The residue that stands out on this face of the target is a glutamate, the only acid in a patch that is otherwise largely greasy. The target is the FAD-dependent sensor of blue light from Burkholderiales, a protein that detects light through a bound flavin. The sequence shown may be one domain of it.

Target sequence: MVALSGIAYVSSAVGEQSEEALEDLLLDARQFNHEVGVTGVLLHDEGNFFQYFEGPVDGVREVYNRILKATRHRGIFELFGGTVVRRHFSDWVMGFARAPHSQILKLSQAQWKSVAATLPQGKQAPAGVALLADHWRAIARMA

The binder is a nanobody, and the residues of each chain are numbered sequentially along the sequence shown.

Starting binder sequence: QVQLVESGGGLVQPGRSLRLSCAASGYTVESYGMAWYRQAPGKQRELVASIFYFDITNYADSVKGRFTISRDNGKNTVYLQMNSLKPEDTAVYYCNVMALNYWGQGTQVTVSS

Modelled complex:
Amino acid sequence: MVALSGIAYVSSAVGEQSEEALEDLLLDARQFNHEVGVTGVLLHDEGNFFQYFEGPVDGVREVYNRILKATRHRGIFELFGGTVVRRHFSDWVMGFARAPHSQILKLSQAQWKSVAATLPQGKQAPAGVALLADHWRAIARMA
Amino acid sequence: QVQLVESGGGLVQPGRSLRLSCAASGYTVESYGMAWYRQAPGKQRELVASIFYFDITNYADSVKGRFTISRDNGKNTVYLQMNSLKPEDTAVYYCNVMALNYWGQGTQVTVSS
């Protein structure tokens, strides 16, 4: 079985953030992610990105290297990197939605459960993957 | 319970080197992004270096080429190798588990002729 990895991060958008510029970014990213078996979601507010992506370890590494070199954002802040048991967004090569800043803040402050299992937890915070999945389902239902 | 203990600071002359250590317990350094920050008196705390999943590293422009962040997963420890130290590197250095926002108590580095 191929081991799975997942990565969550936030970043600051750089340059033009028009709908057309975002569509161009998504087209390129989706093509590459499909080629390497990576799935996930990308959220954008008025100047920040949040992304979670998952897949085979080598695919995730390649996607992350491209993300780190990309010029359309900077200030990448890694929220989680590690092995995952299963895919959470297998139907989405890269789902995209705009999100309020408050939602991206909540995701950035969430404890990402698959990694936090090795740490003591006080009050249970929403798991990052579960919080993201709930938000994504709400977006899909409003279509 | 998460604990981060910094060590390796001290007083050194300009141009010398120090190696800071951040020994972690209560979590695994491999799984979370780790960072070194520094704070000089009267200034805001600033990011110096970070290490992400797959051992991907990032550096502030002011230290690039002189400092190296690394980790030893077997010792559950993160390091900051500081070469060619300058007086402007004088600060308290803190290690930090980035996404969990846990901090050590800090270790003083003083670079003085």

The glutamate is Glu78. It sits on a strand with Phe77 and Leu79, beside the loop residue Ile76 and close to Gly81 and Gly82. Next to the strand runs a helix that presents Val57, Val60, Arg61, Tyr64, Asn65 and Leu68.

The starting binder meets this surface mostly through CDR2. Its Phe52 lies against Leu68, Ile76 and Glu78, while Phe54 covers Val57, Val60 and Arg61, and Ile56 rests on Tyr64 and Leu68. Tyr53 contacts Ile7, Gly81 and Gly82, hydrogen-bonds to Ser5, and uses its own backbone to hydrogen-bond to Glu78. From CDR3, Met98 touches Phe77 and Ala99 touches Leu79.

Every structure and every outcome here is computed, not measured; where the text speaks of better or worse binding, it reports a model's prediction. Each trial is compared with the baseline, the best design so far.

## Trial 1: Gly33→Ala

In CDR1, Gly33→Ala improves predicted binding, and the new design becomes the baseline. Glycine has no side chain and makes only marginal contact with the target's Glu78. Alanine settles against that residue. The likely reason is simply size: one methyl group adds contact where there was almost none.

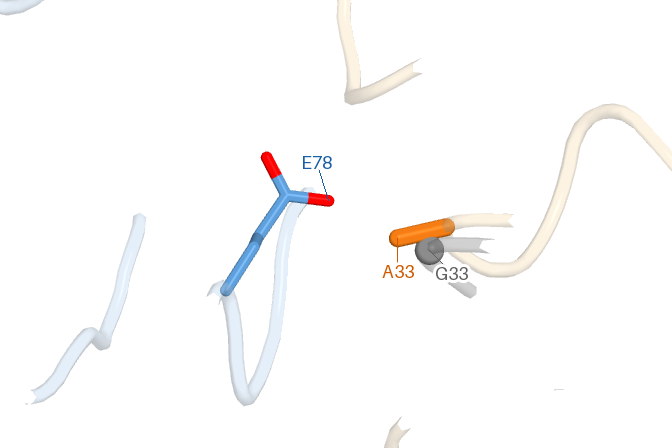
Close-up of Gly33→Ala, with the old side chain in gray, the new one in orange and the target's Glu78 in blue. Here and below, any dashes link polar atoms that lie close in one sampled model; the text counts only contacts that most of the models share.

## Trial 2: Phe52→Tyr

Phe52→Tyr, in CDR2, leaves predicted binding unchanged, so the baseline stays. Phe52 packs against the target's Leu68, Ile76 and Glu78. Tyr52 keeps Glu78 and hydrogen-bonds through its side chain to the backbone of Ile76, but no longer packs on Leu68. Elsewhere, the binder's Ser31 gains a backbone-to-backbone hydrogen bond with Gly81. The added polar contacts may roughly offset the lost greasy one.

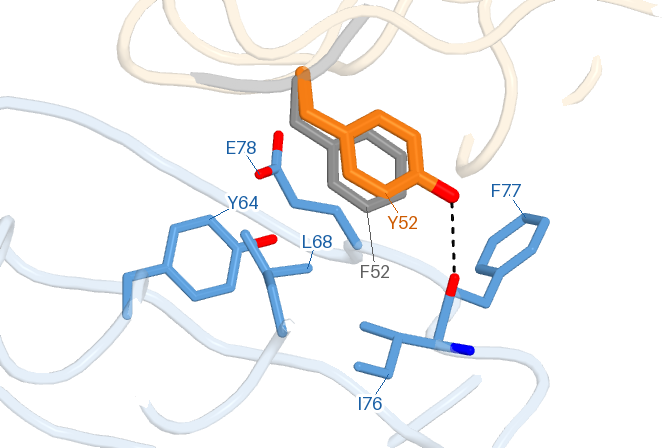
Close-up of Phe52→Tyr, with the target's Tyr64, Leu68, Ile76, Phe77 and Glu78.

## Trial 3: Phe54→Val

Phe54→Val, also in CDR2, ranks level with the baseline and is not carried forward. Phe54 covers the target's Val57, Val60 and Arg61; the smaller valine keeps only Arg61. The binder's Tyr32 also loses a side-chain hydrogen bond to the backbone of Lys113. In return, Ile56 picks up Arg61 and Asn65, which may compensate for the lost contact.

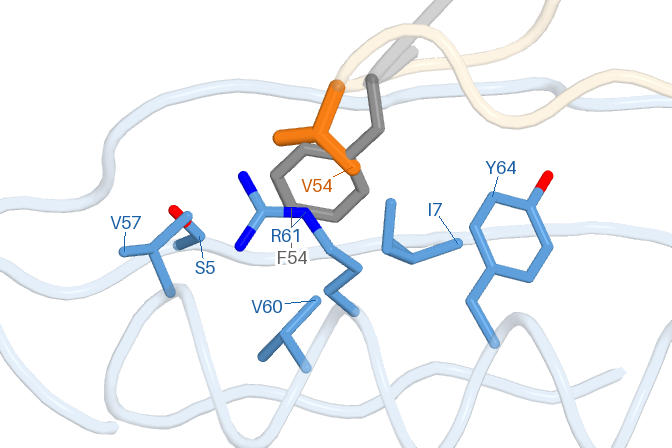
Close-up of Phe54→Val, with the target's Ser5, Ile7, Val57, Val60, Arg61 and Tyr64.

## Trial 4: Val29→Glu/Glu30→Asp

This pair of CDR1 replacements, Val29→Glu/Glu30→Asp, is predicted to bind better than the baseline and takes its place. Neither original residue has a steady contact with the target, and afterwards only Asp30 comes near Lys113, marginally. Ile56 gains Asn65 and Met98 gains Glu78, while Tyr32 loses its hydrogen bond to the backbone of Lys113 and Tyr53 loses the one to Ser5. An acid near a lysine is plausible chemistry, but the contact is slight, and the trial cannot say which replacement matters.

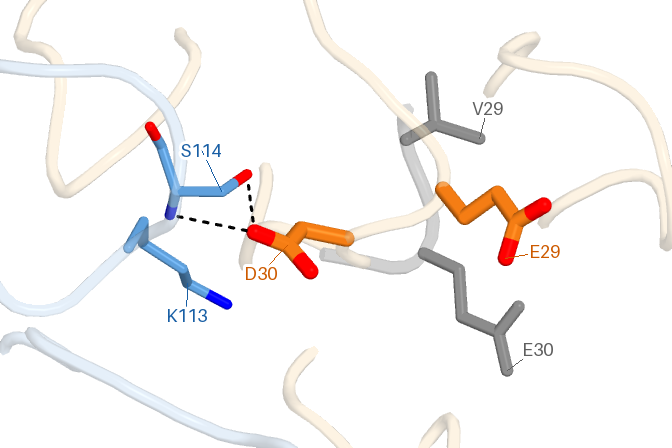
Close-up of Val29→Glu/Glu30→Asp, with the old binder laid onto the new pose and the target's Lys113 and Ser114 drawn.

## Trial 5: Ala33→Tyr

Ala33→Tyr is computed to be strongly unfavorable, and the baseline stands. Where Ala33 packs on the target's Glu78, Tyr33 makes only a glancing contact, and the whole modelled pose moves. Ala99 gains Phe77, but Ser31 loses a backbone hydrogen bond to Lys113, Tyr32 leaves the same lysine, and Met98 leaves Glu78. The probable cause is bulk: the large ring appears not to fit where a methyl group does.

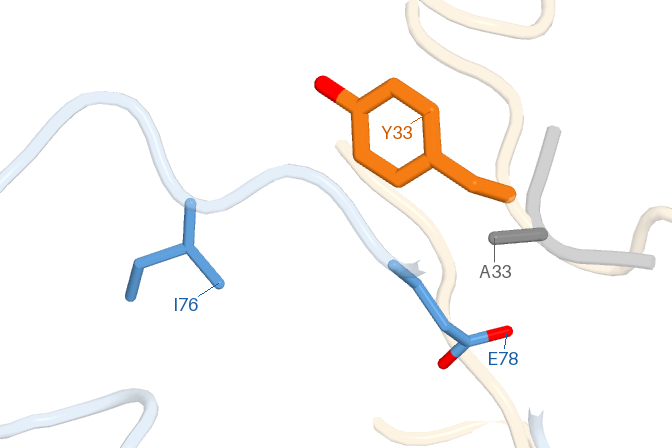
Close-up of Ala33→Tyr, with the target's Ile76 and Glu78.

## Trial 6: Phe52→Ser

With Phe52→Ser, predicted affinity falls sharply, and the replacement is dropped. In the baseline, Phe52 packs on the target's Tyr64, Leu68, Ile76 and Glu78. Ser52 loses Ile76 altogether and only grazes the other three. Nearby, Tyr53 leaves Ile7, Phe54 trades Val57 for Ile7, and Ile56 leaves Tyr64. Serine is small and polar, so it probably cannot replace the broad, greasy surface of the phenylalanine.

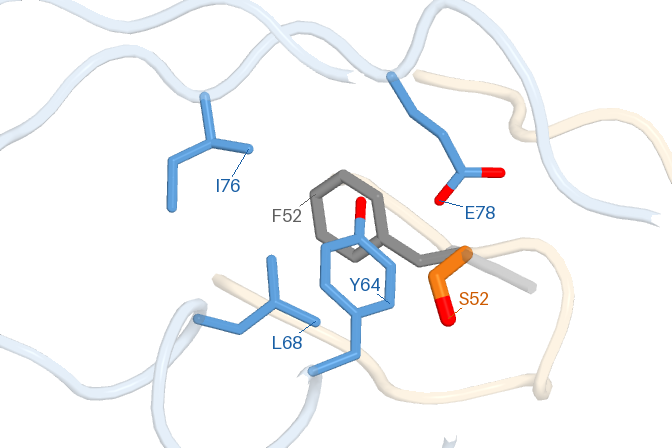
Close-up of Phe52→Ser, with the target's Tyr64, Leu68, Ile76 and Glu78.

## Trial 7: Ala99→Leu

Ala99→Leu, in CDR3, ranks lower than the baseline, which is kept. The new side chain holds the target's Leu79 and adds Lys113, so its own contacts grow. The one recorded loss is that Met98 no longer packs on Glu78. The larger leucine may disturb its neighbor, though the contacts alone do not settle the matter.

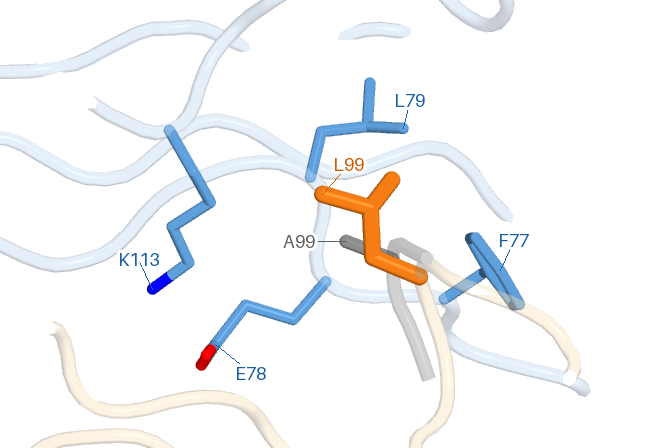
Close-up of Ala99→Leu, with the target's Phe77, Glu78, Leu79 and Lys113.

## Trial 8: Ile56→Thr

Predicted binding is reduced by Ile56→Thr in CDR2, and the baseline does not change. Ile56 packs on the target's Tyr64, Asn65 and Leu68, whereas Thr56 retains only Leu68. The modelled pose shifts as well: Phe52 leaves Tyr64 and Met98 leaves Glu78, while Tyr53 gains a hydrogen bond to Ser5. Threonine is smaller and more polar than isoleucine, which probably weakens the hold on the helix.

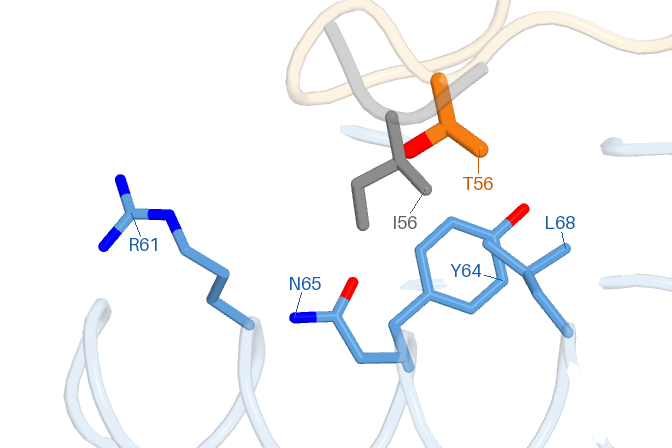
Close-up of Ile56→Thr, with the target's Arg61, Tyr64, Asn65 and Leu68.

## Trial 9: Leu100→Gly

Leu100→Gly, in CDR3, raises predicted affinity, and the design becomes the new baseline. Neither the leucine nor the glycine has a steady contact with the target. The only change at the interface is next door, where the binder's Asn101 now packs on Phe77. That gain may contribute, but the contacts give no fuller explanation.

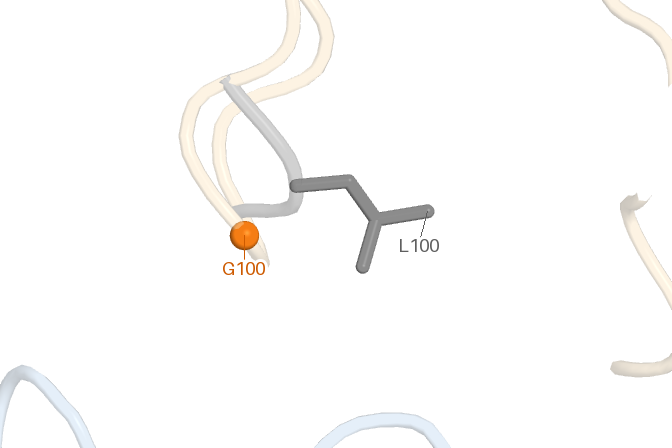
Close-up of Leu100→Gly, where no target residue is close enough to be drawn.

## Trial 10: Glu29→Val/Asp30→Glu

Glu29→Val/Asp30→Glu restores the starting residues at both CDR1 positions, and the result ranks far below the baseline, which remains. Glu29 has faint contact with the target's Lys113 and Ser114, which Val29 lacks; position 30 has no steady contact either way. The pose moves, and contacts are lost at a distance: Phe52 with Tyr64, Ile56 with Asn65, and Met98 with Glu78. Tyr53 gains both packing and a hydrogen bond on Ser5. The direction agrees with Trial 4, but again the two replacements cannot be separated.

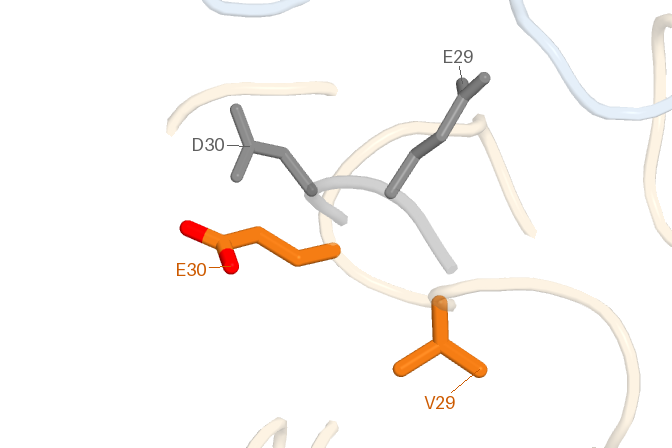
Close-up of Glu29→Val/Asp30→Glu, with the old binder laid onto the new pose and no target residue close enough to be drawn.

## Trial 11: Tyr32→His

Tyr32→His, in CDR1, makes no real difference to the predicted ranking, and the baseline is retained. Tyr32 has only a marginal contact with the target's Lys113, and His32 has none that is steady. With so little contact to lose, an unchanged result is unsurprising.

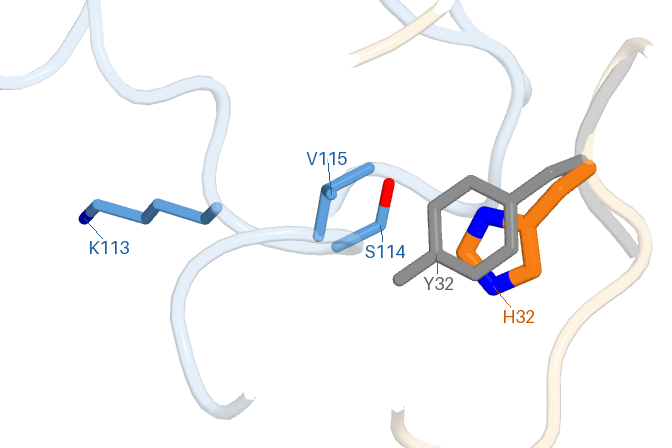
Close-up of Tyr32→His, with the target's Lys113, Ser114 and Val115.

## Trial 12: Ile56→Asn

Ile56→Asn is computed to be highly unfavorable and is not adopted. Asn56 keeps the target's Leu68 but gives up Tyr64 and Asn65. Met98 also leaves Glu78 and Asn101 leaves Phe77, while Tyr53 gains a hydrogen bond to Ser5. The likely problem is polarity, since an amide replaces a greasy side chain that rests partly on a leucine.

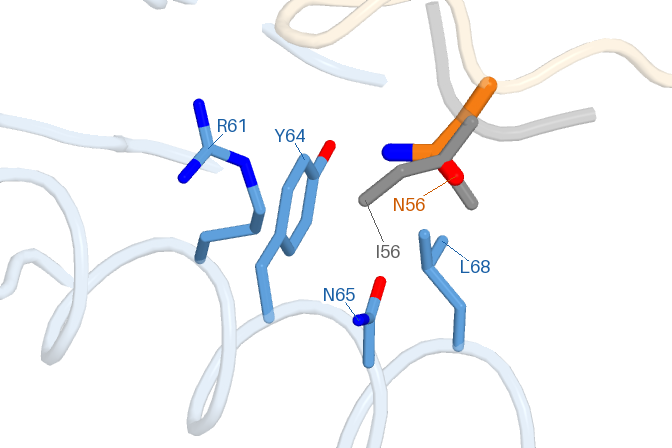
Close-up of Ile56→Asn, with the target's Arg61, Tyr64, Asn65 and Leu68.

## Trial 13: Phe52→Leu/Phe54→Val

Together, Phe52→Leu/Phe54→Val cause a large drop in predicted affinity, leaving the baseline in place. Leu52 holds the target's Tyr64, Leu68 and Glu78 but loses Ile76; Val54 keeps Arg61 and loses Val57 and Val60. Ile56 gains Arg61, and Tyr53 both packs on and hydrogen-bonds to Ser5. Losing two aromatic rings at once probably removes too much contact surface, though the share owed to each is unknown.

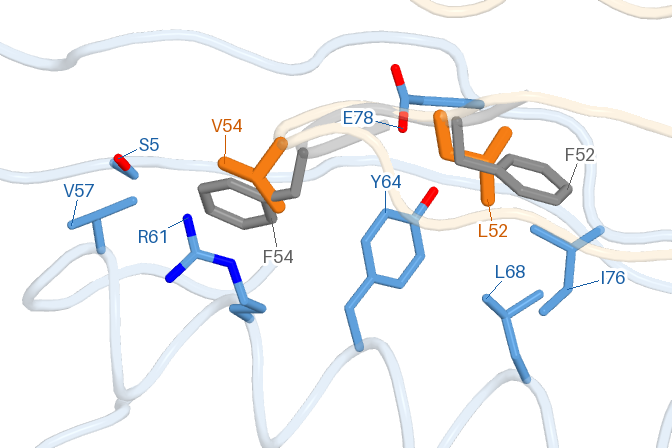
Close-up of Phe52→Leu/Phe54→Val, with the target's Ser5, Val57, Arg61, Tyr64, Leu68, Ile76 and Glu78.

## Trial 14: Glu29→Ser

Glu29→Ser gives unchanged predicted binding, so the baseline carries on. Glu29 makes slight contact with the target's Lys113 and Ser114, and Ser29 still brushes Lys113. The negative charge at this position therefore seems to matter little by itself.

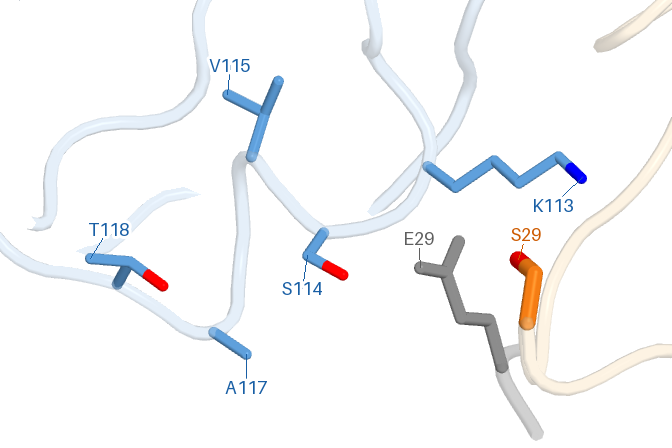
Close-up of Glu29→Ser, with the target's Lys113, Ser114, Val115, Ala117 and Thr118.

## Trial 15: Asp30→Asn/Ala33→Lys

The CDR1 pair Asp30→Asn/Ala33→Lys ranks far lower than the baseline and is set aside. Asn30 makes a faint contact with the target's Lys113, and Lys33 still packs on Glu78. The only recorded loss is Asn101 leaving Phe77. A lysine beside a glutamate might be expected to help, so the contacts do not account for the size of the fall.

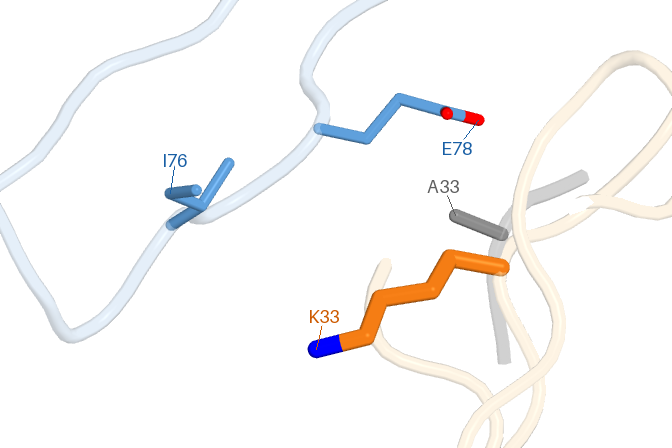
Close-up of the Ala33→Lys part of this pair, with the target's Ile76 and Glu78.

## Trial 16: Ala33→Lys/Phe52→Ile

Ala33→Lys/Phe52→Ile greatly reduces predicted binding, and the baseline is unchanged. Lys33 packs on the target's Glu78 and its side chain hydrogen-bonds to that residue's backbone. Ile52, however, keeps Tyr64 and Glu78 while losing Leu68 and Ile76. The pose shifts, Ile56 leaves Asn65, Met98 leaves Glu78 and Asn101 leaves Phe77, although Tyr53 gains packing and a hydrogen bond on Ser5. The smaller, non-aromatic residue at 52 may be part of the cause, but the pair does not isolate it.

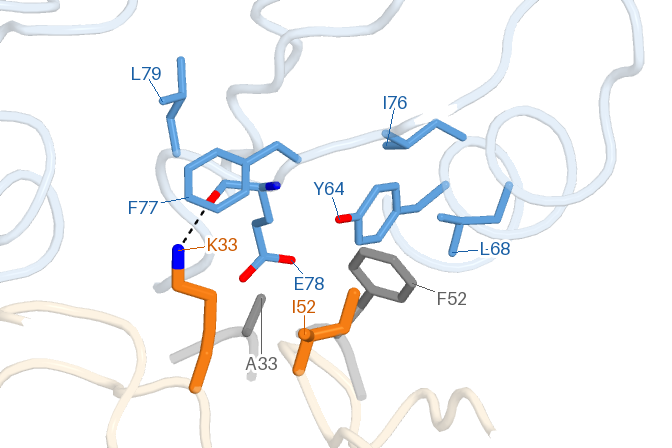
Close-up of Ala33→Lys/Phe52→Ile, with the target's Tyr64, Leu68, Ile76, Phe77, Glu78 and Leu79.

## The best design

The best design is the baseline set in Trial 9. It carries Val29→Glu, Glu30→Asp, Gly33→Ala and Leu100→Gly, and is predicted to bind far better than the start, with a confidently modelled interface.

Final binder sequence: QVQLVESGGGLVQPGRSLRLSCAASGYTEDSYAMAWYRQAPGKQRELVASIFYFDITNYADSVKGRFTISRDNGKNTVYLQMNSLKPEDTAVYYCNVMAGNYWGQGTQVTVSS

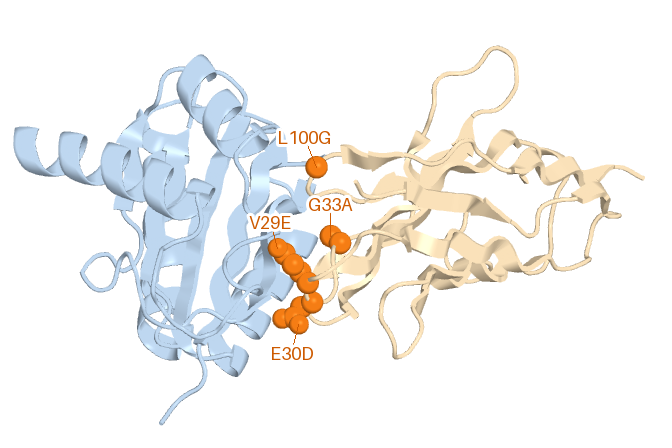
The whole final complex, with the target in pale blue, the binder in pale orange and the side chains that differ from the start as orange spheres.

## What this target wants from a binder

The predictions favor a greasy CDR2 laid across the helix and the neighboring strand. Position 52 wants a broad aromatic side chain against Tyr64, Leu68, Ile76 and Glu78. Tyrosine matches phenylalanine in the one background tried, serine is far worse, and leucine and isoleucine appear only in losing pairs. Position 56 wants isoleucine on Tyr64, Asn65 and Leu68; threonine costs affinity and asparagine costs more. Position 54 is more tolerant: valine alone changes nothing, though it also belongs to a losing pair.

Position 33 wants something small against Glu78. Alanine beats glycine, tyrosine is far too large, and lysine fails in both pairs that contain it. In CDR3, alanine is preferred to leucine at 99, beside Leu79 and Lys113, and glycine to leucine at 100. Tyr53, Met98 and Asn101 also touch the target, but no replacement there was tried.

At the edge near Lys113, Glu29 with Asp30 is favored over Val29 with Glu30, yet serine serves as well as glutamate at 29, and histidine as well as tyrosine at 32. What to avoid is bulk at 33, polar side chains at 56, and a small polar one at 52. Nor should single contacts be trusted too far: the hydrogen bond from Tyr53 to Ser5 appears in several designs that rank lower.